User: The target is a response regulator from an unclassified Virgibacillus, and the binder is a nanobody.

Target sequence: MQKKILVVDDQAGIRLLLTDLFTSKGYHVTTATTGKEALDIINTNPFHLIIVDYRLPIFNGTEILDQLHQNEREIPAFLMSGFEESIREEAAQYSQVKAVLTKPFDVEEMVELVKSVIG

Starting design: QVQLVESGGGLVQPGGSLRLSCAASGFTDRLNEMAWFRQAPGKEREGVSWLSLLTGRTTYVDSVKDRFTISRHNANNTVYLQMNMLKPEDTAIYYCAAGLLVSTTRRASDFDYWGQGTQVTVSS

This is the structural model for those sequences.
Amino acid sequence: MQKKILVVDDQAGIRLLLTDLFTSKGYHVTTATTGKEALDIINTNPFHLIIVDYRLPIFNGTEILDQLHQNEREIPAFLMSGFEESIREEAAQYSQVKAVLTKPFDVEEMVELVKSVIG
Amino acid sequence: QVQLVESGGGLVQPGGSLRLSCAASGFTDRLNEMAWFRQAPGKEREGVSWLSLLTGRTTYVDSVKDRFTISRHNANNTVYLQMNMLKPEDTAIYYCAAGLLVSTTRRASDFDYWGQGTQVTVSS
């Protein structure tokens, strides 16, 4: 069964990069540009991994994680951050968060991390 | 609620070898990364080697590449640092660290739990 990844980032370049990358590795990739769009998609579709930017317009990435926790749908997650952002302490409070991915990405490491979590 | 205990430090001549061990106990299910740091007198704590428990990826600071090897025991949460071709500049207290998250910046602030350290002294 093909594993499904949701990518949430308001930057089109990031969504395109990650879609191309993980589709080439055999994953099904869905993208969202806002936290609200992401939650709507999650409510109607199953996912094995969520890769979400910490800074989204209006609605930060941890608010998505809060909603998943409230609904008892804790899907493994990676948070994306800018190089100088210090989100580690907040991210560590979410048990579904397995990694913080600092931009710019090491794509080889990212593929390894995804494979280790969802196969 | 994670405790880390280092062992294996000591006095060794230049060119010698030591193997450090770090045993993790407590609620270790959520640990995703372990690392070795060291601190020489009067210097800041610096990273030495990192091991992702998720991917098995190992990373080393340039000054120890090809001399040090980080590894883990498959059956338990024990991480090793094999240190070969030791130099006087490797003299330091070596600390084991563990983190709840894999972080690509690998700074000391990325680690949630720390051991008390083990002294490694390299002198003739």

How does this design sit on the target?

Model: CDR3 lies along a target strand, with binder Val102 making backbone hydrogen bonds to target Lys98 and Val100. Beside it, binder Leu101 nestles among target Arg88, Ala91, Ala92, Val97 and Lys98. Salt bridges join binder Asp112 to target Arg88, binder Arg106 to target Glu109, and CDR2's Arg57 to target Asp106 and Glu112. In CDR1, Arg30 hydrogen-bonds to the target's Ala92 backbone.

Numbering is sequential along each chain, rather than by an antibody scheme. All structures and effects of edits are inferred from computational predictions, not measured.

User: What does Gly99Tyr + Asp110Thr do?

Model: It is predicted to diminish binding. Both CDR3 residues border target Arg88, Gly99 grazing it and Asp110 bonding to it through the backbone. The edited design has no reliable pose, so added bulk and lost charge are both only possible causes. The start remains the baseline, the best design so far, on which edits are made.

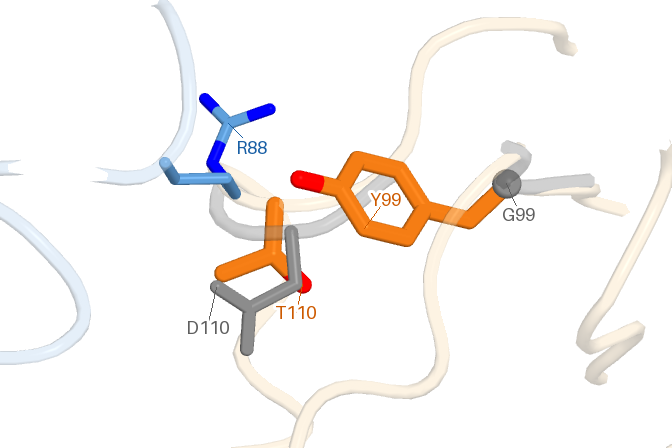
Gly99Tyr + Asp110Thr near target Arg88, with old side chains gray, new ones orange and target residues blue. These views use one predicted model apiece and draw its polar contacts as dashes; the discussion ignores those that don't recur across predictions.

User: And Arg57His?

Model: This is a far better predicted binder and becomes the baseline. In CDR2, arginine's salt bridges give way to a histidine that hydrogen-bonds to target Glu112 and rests against Lys115 and Ser116. The pose shifts: binder Ser52 reaches target Ser116 and binder Leu54 meets target Lys98, while binder Thr55 leaves target Glu112 and Leu113. The gain may reflect this new seating more than a general preference for histidine.

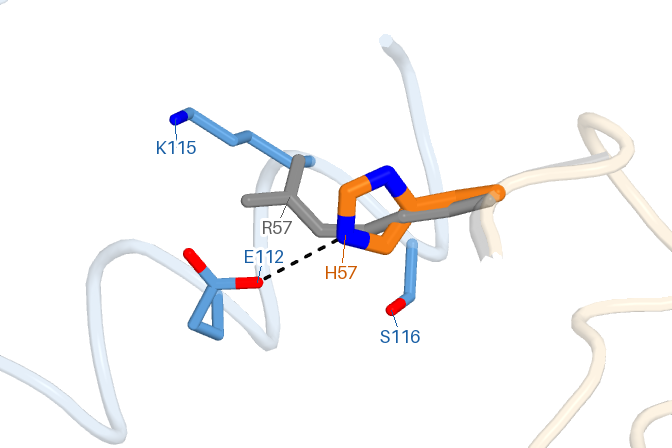
Arg57His with target Glu112, Lys115 and Ser116, the old binder superimposed on the new pose.

User: What about His57Lys?

Model: It comes out behind in the prediction. Lysine keeps the contact with target Ser116 but loses Glu112 and Lys115, and binder Thr104 parts from target Leu113. Despite its charge, lysine forms no salt bridge, and the compact ring seems to fit this pose better.

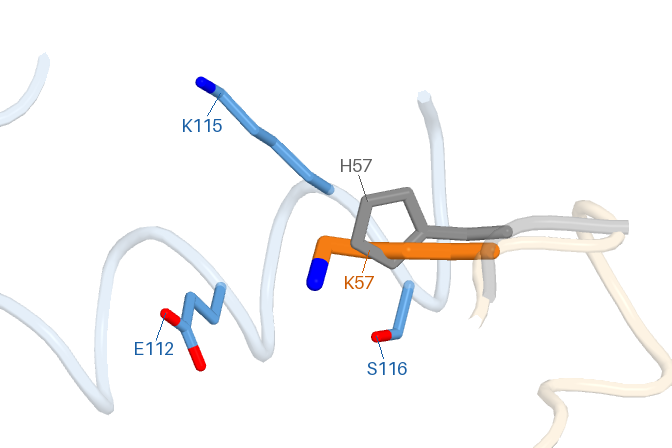
His57Lys beside target Glu112, Lys115 and Ser116.

User: How does Leu54Phe + Phe111Leu fare?

Model: It is a far poorer predicted binder. In CDR2, Phe54 keeps leucine's contacts with target Lys98 and Val117 and adds Pro76. CDR3 position 111 only brushes target Arg88 either way. Binder Leu100 gains target Ala92, while binder Val102 loses target Val117. These modest changes don't explain so large a drop.

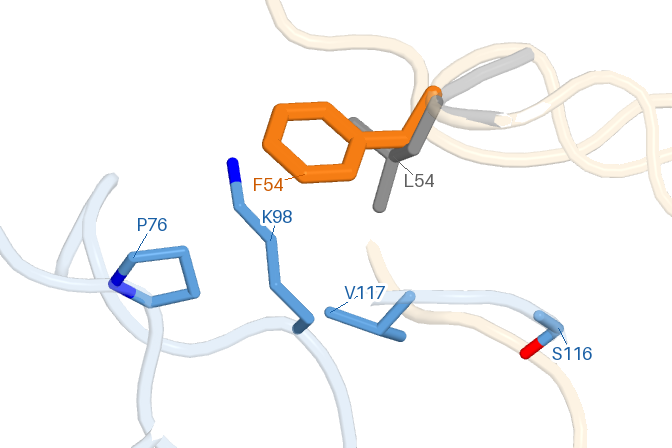
Leu54Phe among target Pro76, Lys98, Ser116 and Val117.

User: What happens with Leu101Ala?

Model: Predicted binding is greatly diminished. This CDR3 leucine lies against target Arg88, Val97, Lys98 and Ala99, and with alanine the binder cannot be placed reliably. Removing that much nonpolar bulk, with nothing else changed, probably leaves the loop poorly supported.

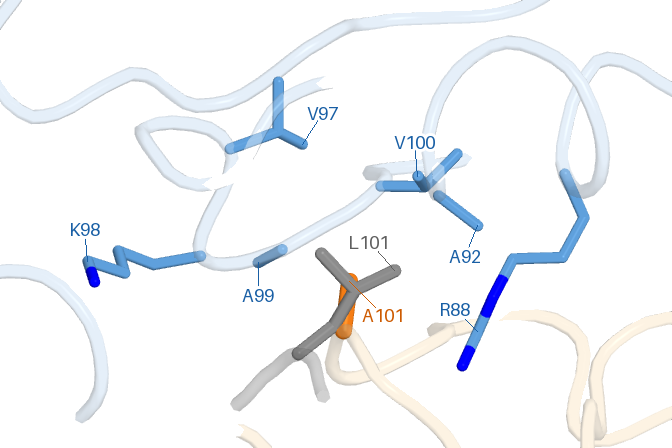
Leu101Ala with target Arg88, Ala92 and Val97 through Val100.

User: And Ser103Tyr?

Model: That is predicted to be deleterious. Serine, in CDR3, hardly reaches target Leu113, whereas tyrosine leans on target Arg88 and hydrogen-bonds to it. Some contacts appear elsewhere, but binder Leu101 loses target Arg88 and Ala99, and binder His57 loses target Lys115. Tyrosine and leucine may be competing for space.

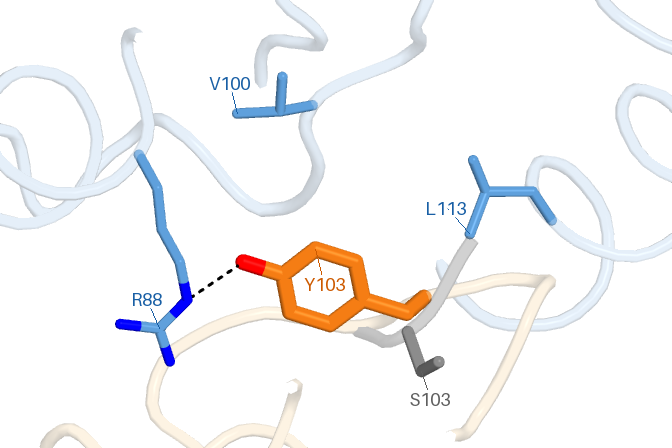
Ser103Tyr near target Arg88, Val100 and Leu113.

User: What comes of Arg30Asn + His57Arg?

Model: The design falls far behind in the prediction. It removes both the arginine bonded to the target's Ala92 backbone and the histidine against target Glu112, Lys115 and Ser116. No dependable pose emerges, and the two effects cannot be separated.

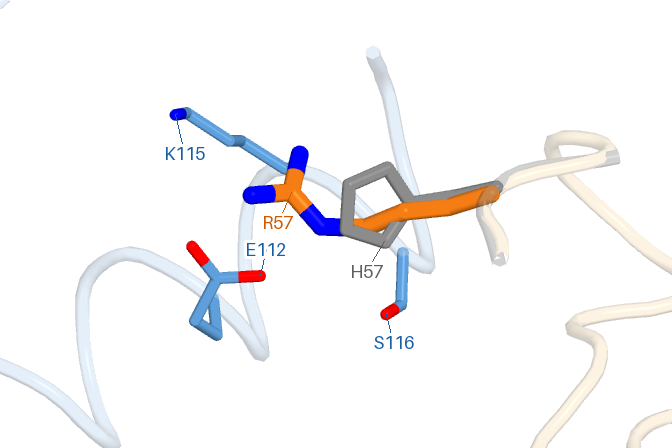
His57Arg with target Glu112, Lys115 and Ser116, the variant overlaid on the baseline pose.

User: How about Arg106Met?

Model: It is predicted to be neutral, and the baseline stays. In the baseline pose, this CDR3 arginine only skims target Glu112, and methionine finds no lasting contact, so there is apparently little to lose. New packing of binder Trp50 on target Ser116 and binder Thr104 on target Glu112 brings no net gain.

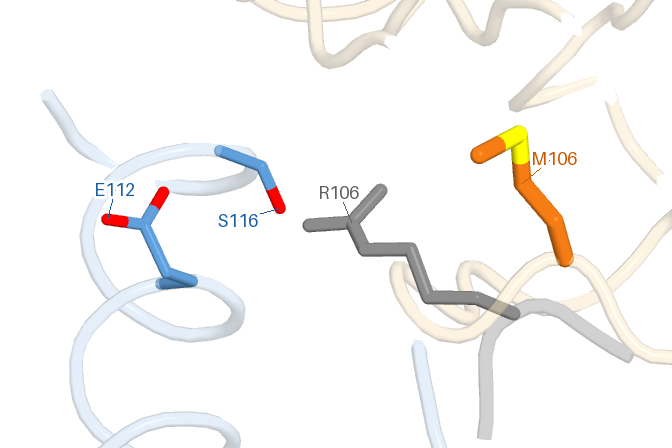
Arg106Met near target Glu112 and Ser116.

User: What does Leu101Glu + Ser103Leu give?

Model: A much poorer predicted binder, with no trustworthy pose. Glutamate brings charge where leucine covers target Val97 and Ala99, which could be costly even with Arg88 and Lys98 nearby. Enlarging the lightly engaged binder Ser103 may also contribute.

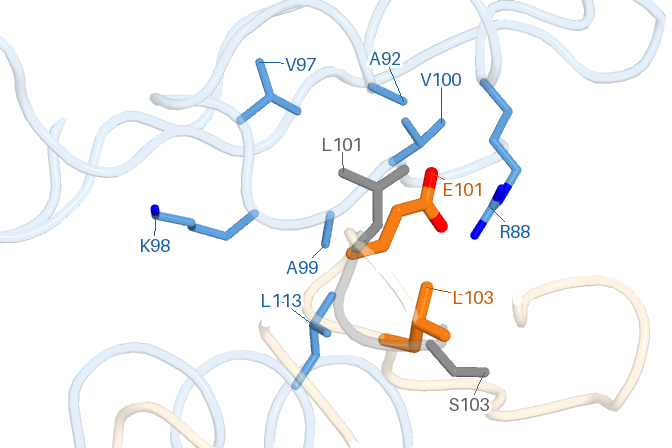
Leu101Glu + Ser103Leu overlaid on the baseline pose, with target Arg88, Ala92, Val97 through Val100 and Leu113.

User: And Leu101Asp + Asp110Gln?

Model: The pair is predicted to be strongly deleterious. Both original residues contact target Arg88, and the new placement is uncertain. A short, charged aspartate plausibly cannot replace leucine's nonpolar packing, though its effect isn't isolated from the glutamine's.

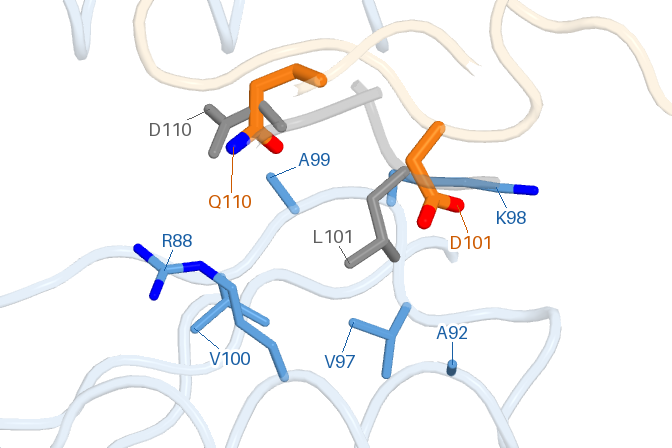
Leu101Asp + Asp110Gln with target Arg88, Ala92 and Val97 through Val100.

User: What about Arg30Pro + Val102Asn?

Model: It is predicted to diminish binding sharply, and no convincing pose remains. Binder Val102 pairs with the backbone of target Lys98 and touches Leu113 and Val117, a greasy surface unlikely to suit asparagine. Proline also cannot donate Arg30's hydrogen bond to target Ala92. Either edit could be responsible.

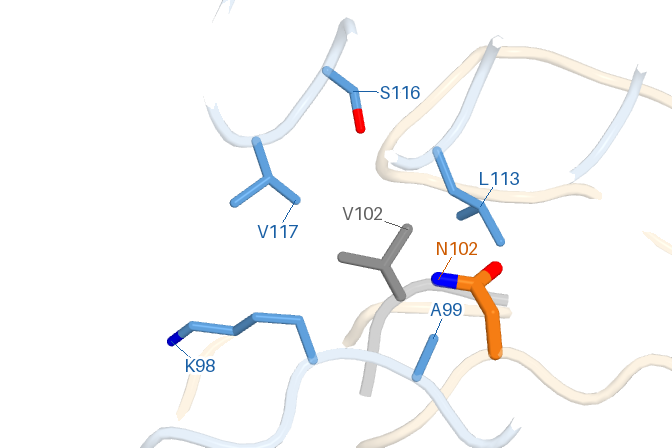
Val102Asn among target Lys98, Ala99, Leu113, Ser116 and Val117.

User: How does Leu101Ala + Ser103Tyr do?

Model: It is predicted to boost binding greatly and becomes the baseline, retaining His57. Alanine still touches target Val97, Lys98 and Ala99, while tyrosine takes over leucine's contact with Arg88 and also meets target Val100. The pose shifts, with binder Ser52 leaving target Ser116, binder Thr55 returning to target Glu112 and Leu113, and binder Leu100 reaching target Ala92.

Each edit alone is deleterious in the prediction, so the benefit needs both. Alanine probably makes room for the ring, which in turn replaces the missing bulk.

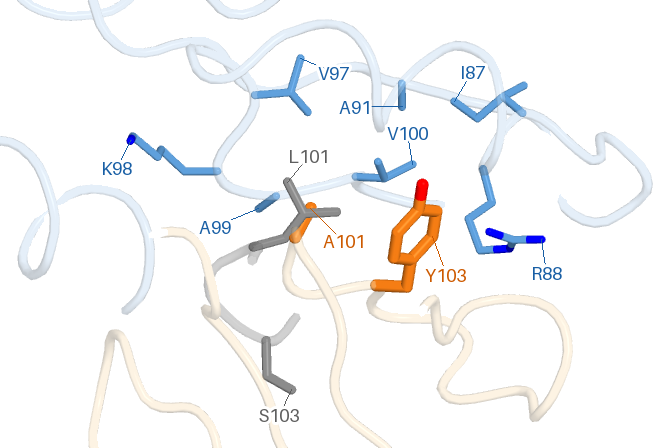
Leu101Ala + Ser103Tyr with target Ile87, Arg88, Ala91 and Val97 through Val100.

User: What follows from Leu54Tyr + Tyr103Val?

Model: This design comes out far behind in the prediction and lacks a reliable pose. Valine may be too short to span target Arg88 and Val100 as the ring does, and tyrosine may crowd binder Leu54's place against target Lys98 and Leu113.

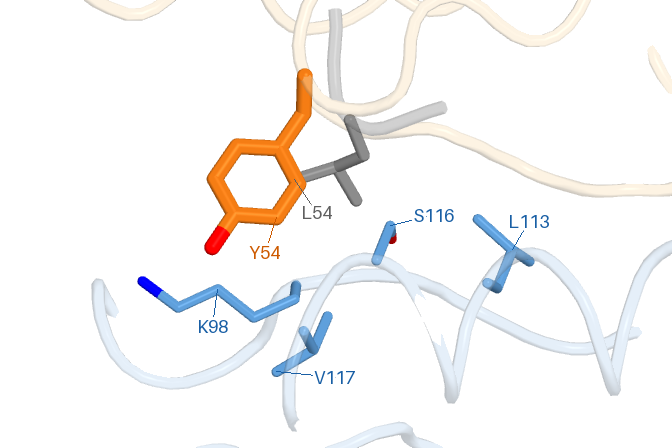
Leu54Tyr beside target Lys98, Leu113, Ser116 and Val117.

User: And Arg30Asn + Tyr103Phe?

Model: It is a poorer predicted binder. Phenylalanine preserves the packing on target Arg88 and Val100, but asparagine loses arginine's hold on target Ala92 and Ser95. That points toward the CDR1 edit, although a role for tyrosine's hydroxyl cannot be excluded.

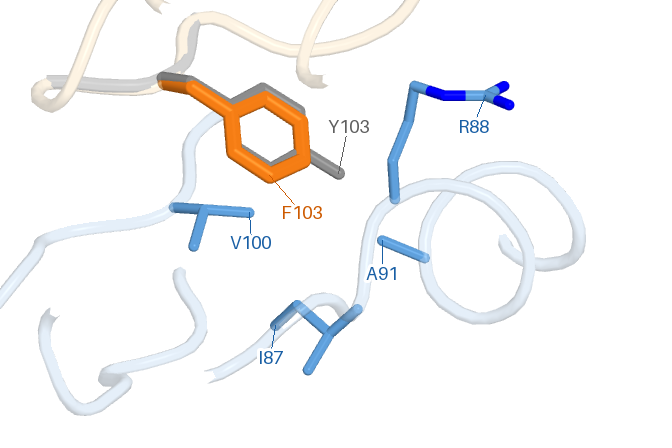
Tyr103Phe among target Ile87, Arg88, Ala91 and Val100.

User: What is the effect of Val102Thr?

Model: It is predicted to be highly deleterious. Threonine keeps the backbone bonds to target Lys98 and Val100 and the contact with Leu113, but loses Ala99. A new bond from binder Asn32 to the target's Lys98 backbone doesn't compensate. Since valine and threonine are similar in shape, the likely cost is burying a hydroxyl in a nonpolar spot.

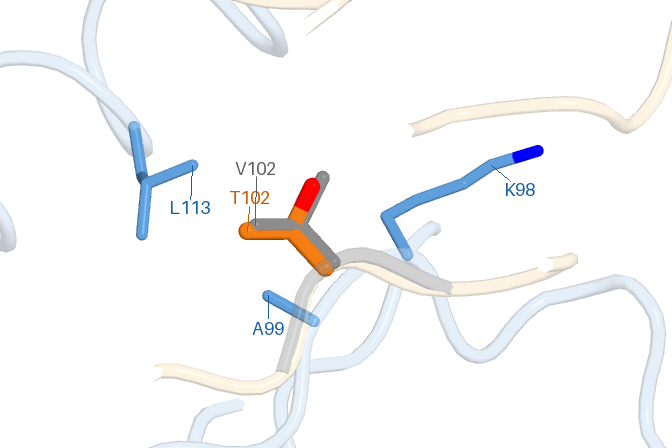
Val102Thr with target Lys98, Ala99 and Leu113.

User: How about Tyr103Leu + Asp112Arg?

Model: Predicted binding drops steeply, and the binder finds no settled position. In the baseline, both residues engage target Arg88, the ring by packing and CDR3's Asp112 through a salt bridge. Reversing that charge could repel Arg88, while leucine lacks the ring's flat face.

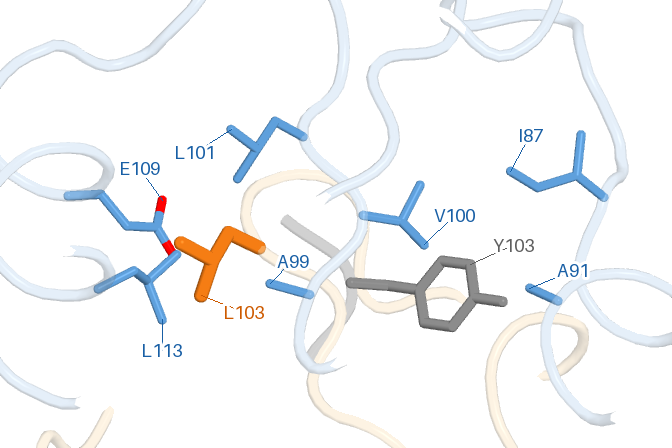
Tyr103Leu overlaid on the baseline pose, with target residues including Ile87, Ala91, Ala99 and Val100.

User: What does Arg107Pro do?

Model: It makes a far poorer predicted binder. This CDR3 arginine hydrogen-bonds to the backbone of target Phe83 and Glu85, whereas proline holds no consistent contact. Binder Ser109's backbone bond to target Arg88 passes to Asp110, and binder Ala101 and Asp112 lose some packing. Proline's rigidity may therefore distort the loop as well.

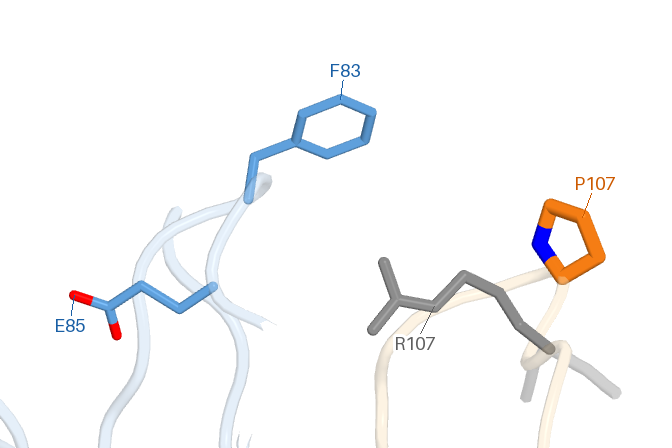
Arg107Pro near target Phe83 and Glu85.

User: And His57Arg + Thr105Ser?

Model: The pair is predicted to be beneficial and becomes the baseline. Histidine by now merely rests on target Glu112, while arginine forms salt bridges with Asp106 and Glu112 and lies against Glu109. In CDR3, serine keeps threonine's contact with target Thr102 but loses Phe83. The salt bridges plausibly explain the gain, suggesting that the best residue at 57 depends on the pose, but arginine isn't tested alone here.

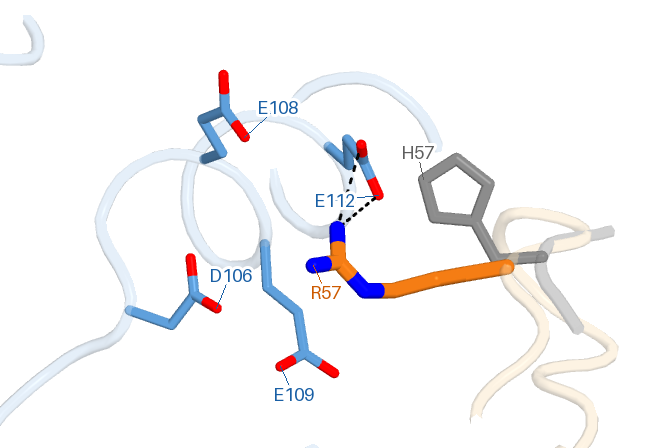
His57Arg with target Asp106, Glu108, Glu109 and Glu112.

User: Which design is best overall?

Model: This latest one, a far better predicted binder than the start, with a confidently modelled interface. Position 57 is arginine again, so the net change is Leu101Ala + Ser103Tyr + Thr105Ser.

Final design: QVQLVESGGGLVQPGGSLRLSCAASGFTDRLNEMAWFRQAPGKEREGVSWLSLLTGRTTYVDSVKDRFTISRHNANNTVYLQMNMLKPEDTAIYYCAAGLAVYTSRRASDFDYWGQGTQVTVSS

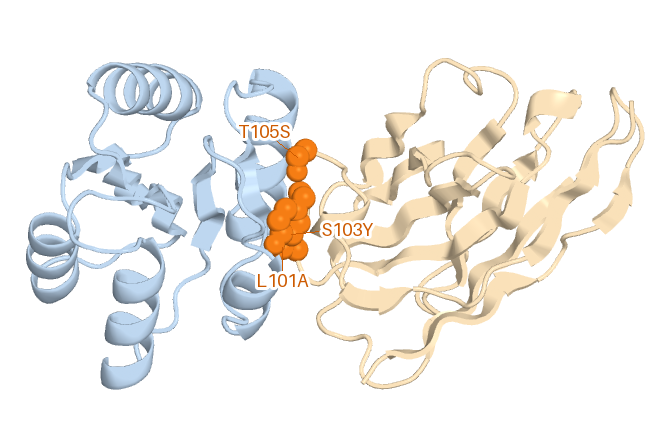
The whole final complex, target pale blue and binder pale orange, with side chains that differ from the start as orange spheres.

User: What does this target want from a binder?

Model: The predictions favor a CDR3 that pairs with the target's backbone at Lys98 and Val100, through binder Val102 and Thr104. They favor nonpolar valine at binder position 102, facing target Ala99 and Leu113, and small Ala101 together with aromatic Tyr103, which covers target Arg88 and Val100.

Around that core, they favor complementary charges: binder Arg57, Arg106 and Arg107 toward the target's acidic Asp106, Glu112, Glu109 and Glu84, and binder Asp112 toward target Arg88. Position 57 appears to depend on the pose, and Arg106 is replaceable in an earlier one. Binder Arg30 adds a hydrogen bond to the target's backbone, and binder Leu54 and Thr55 add packing.

The binder edits to avoid, by these predictions, are a polar residue at 102, proline at 107, and either Ala101 or Tyr103 without the other. Acidic residues at 101, aromatics at 54, aliphatics at 103 and replacements for Arg30 or Asp112 also look unfavorable, though that evidence comes only from paired edits.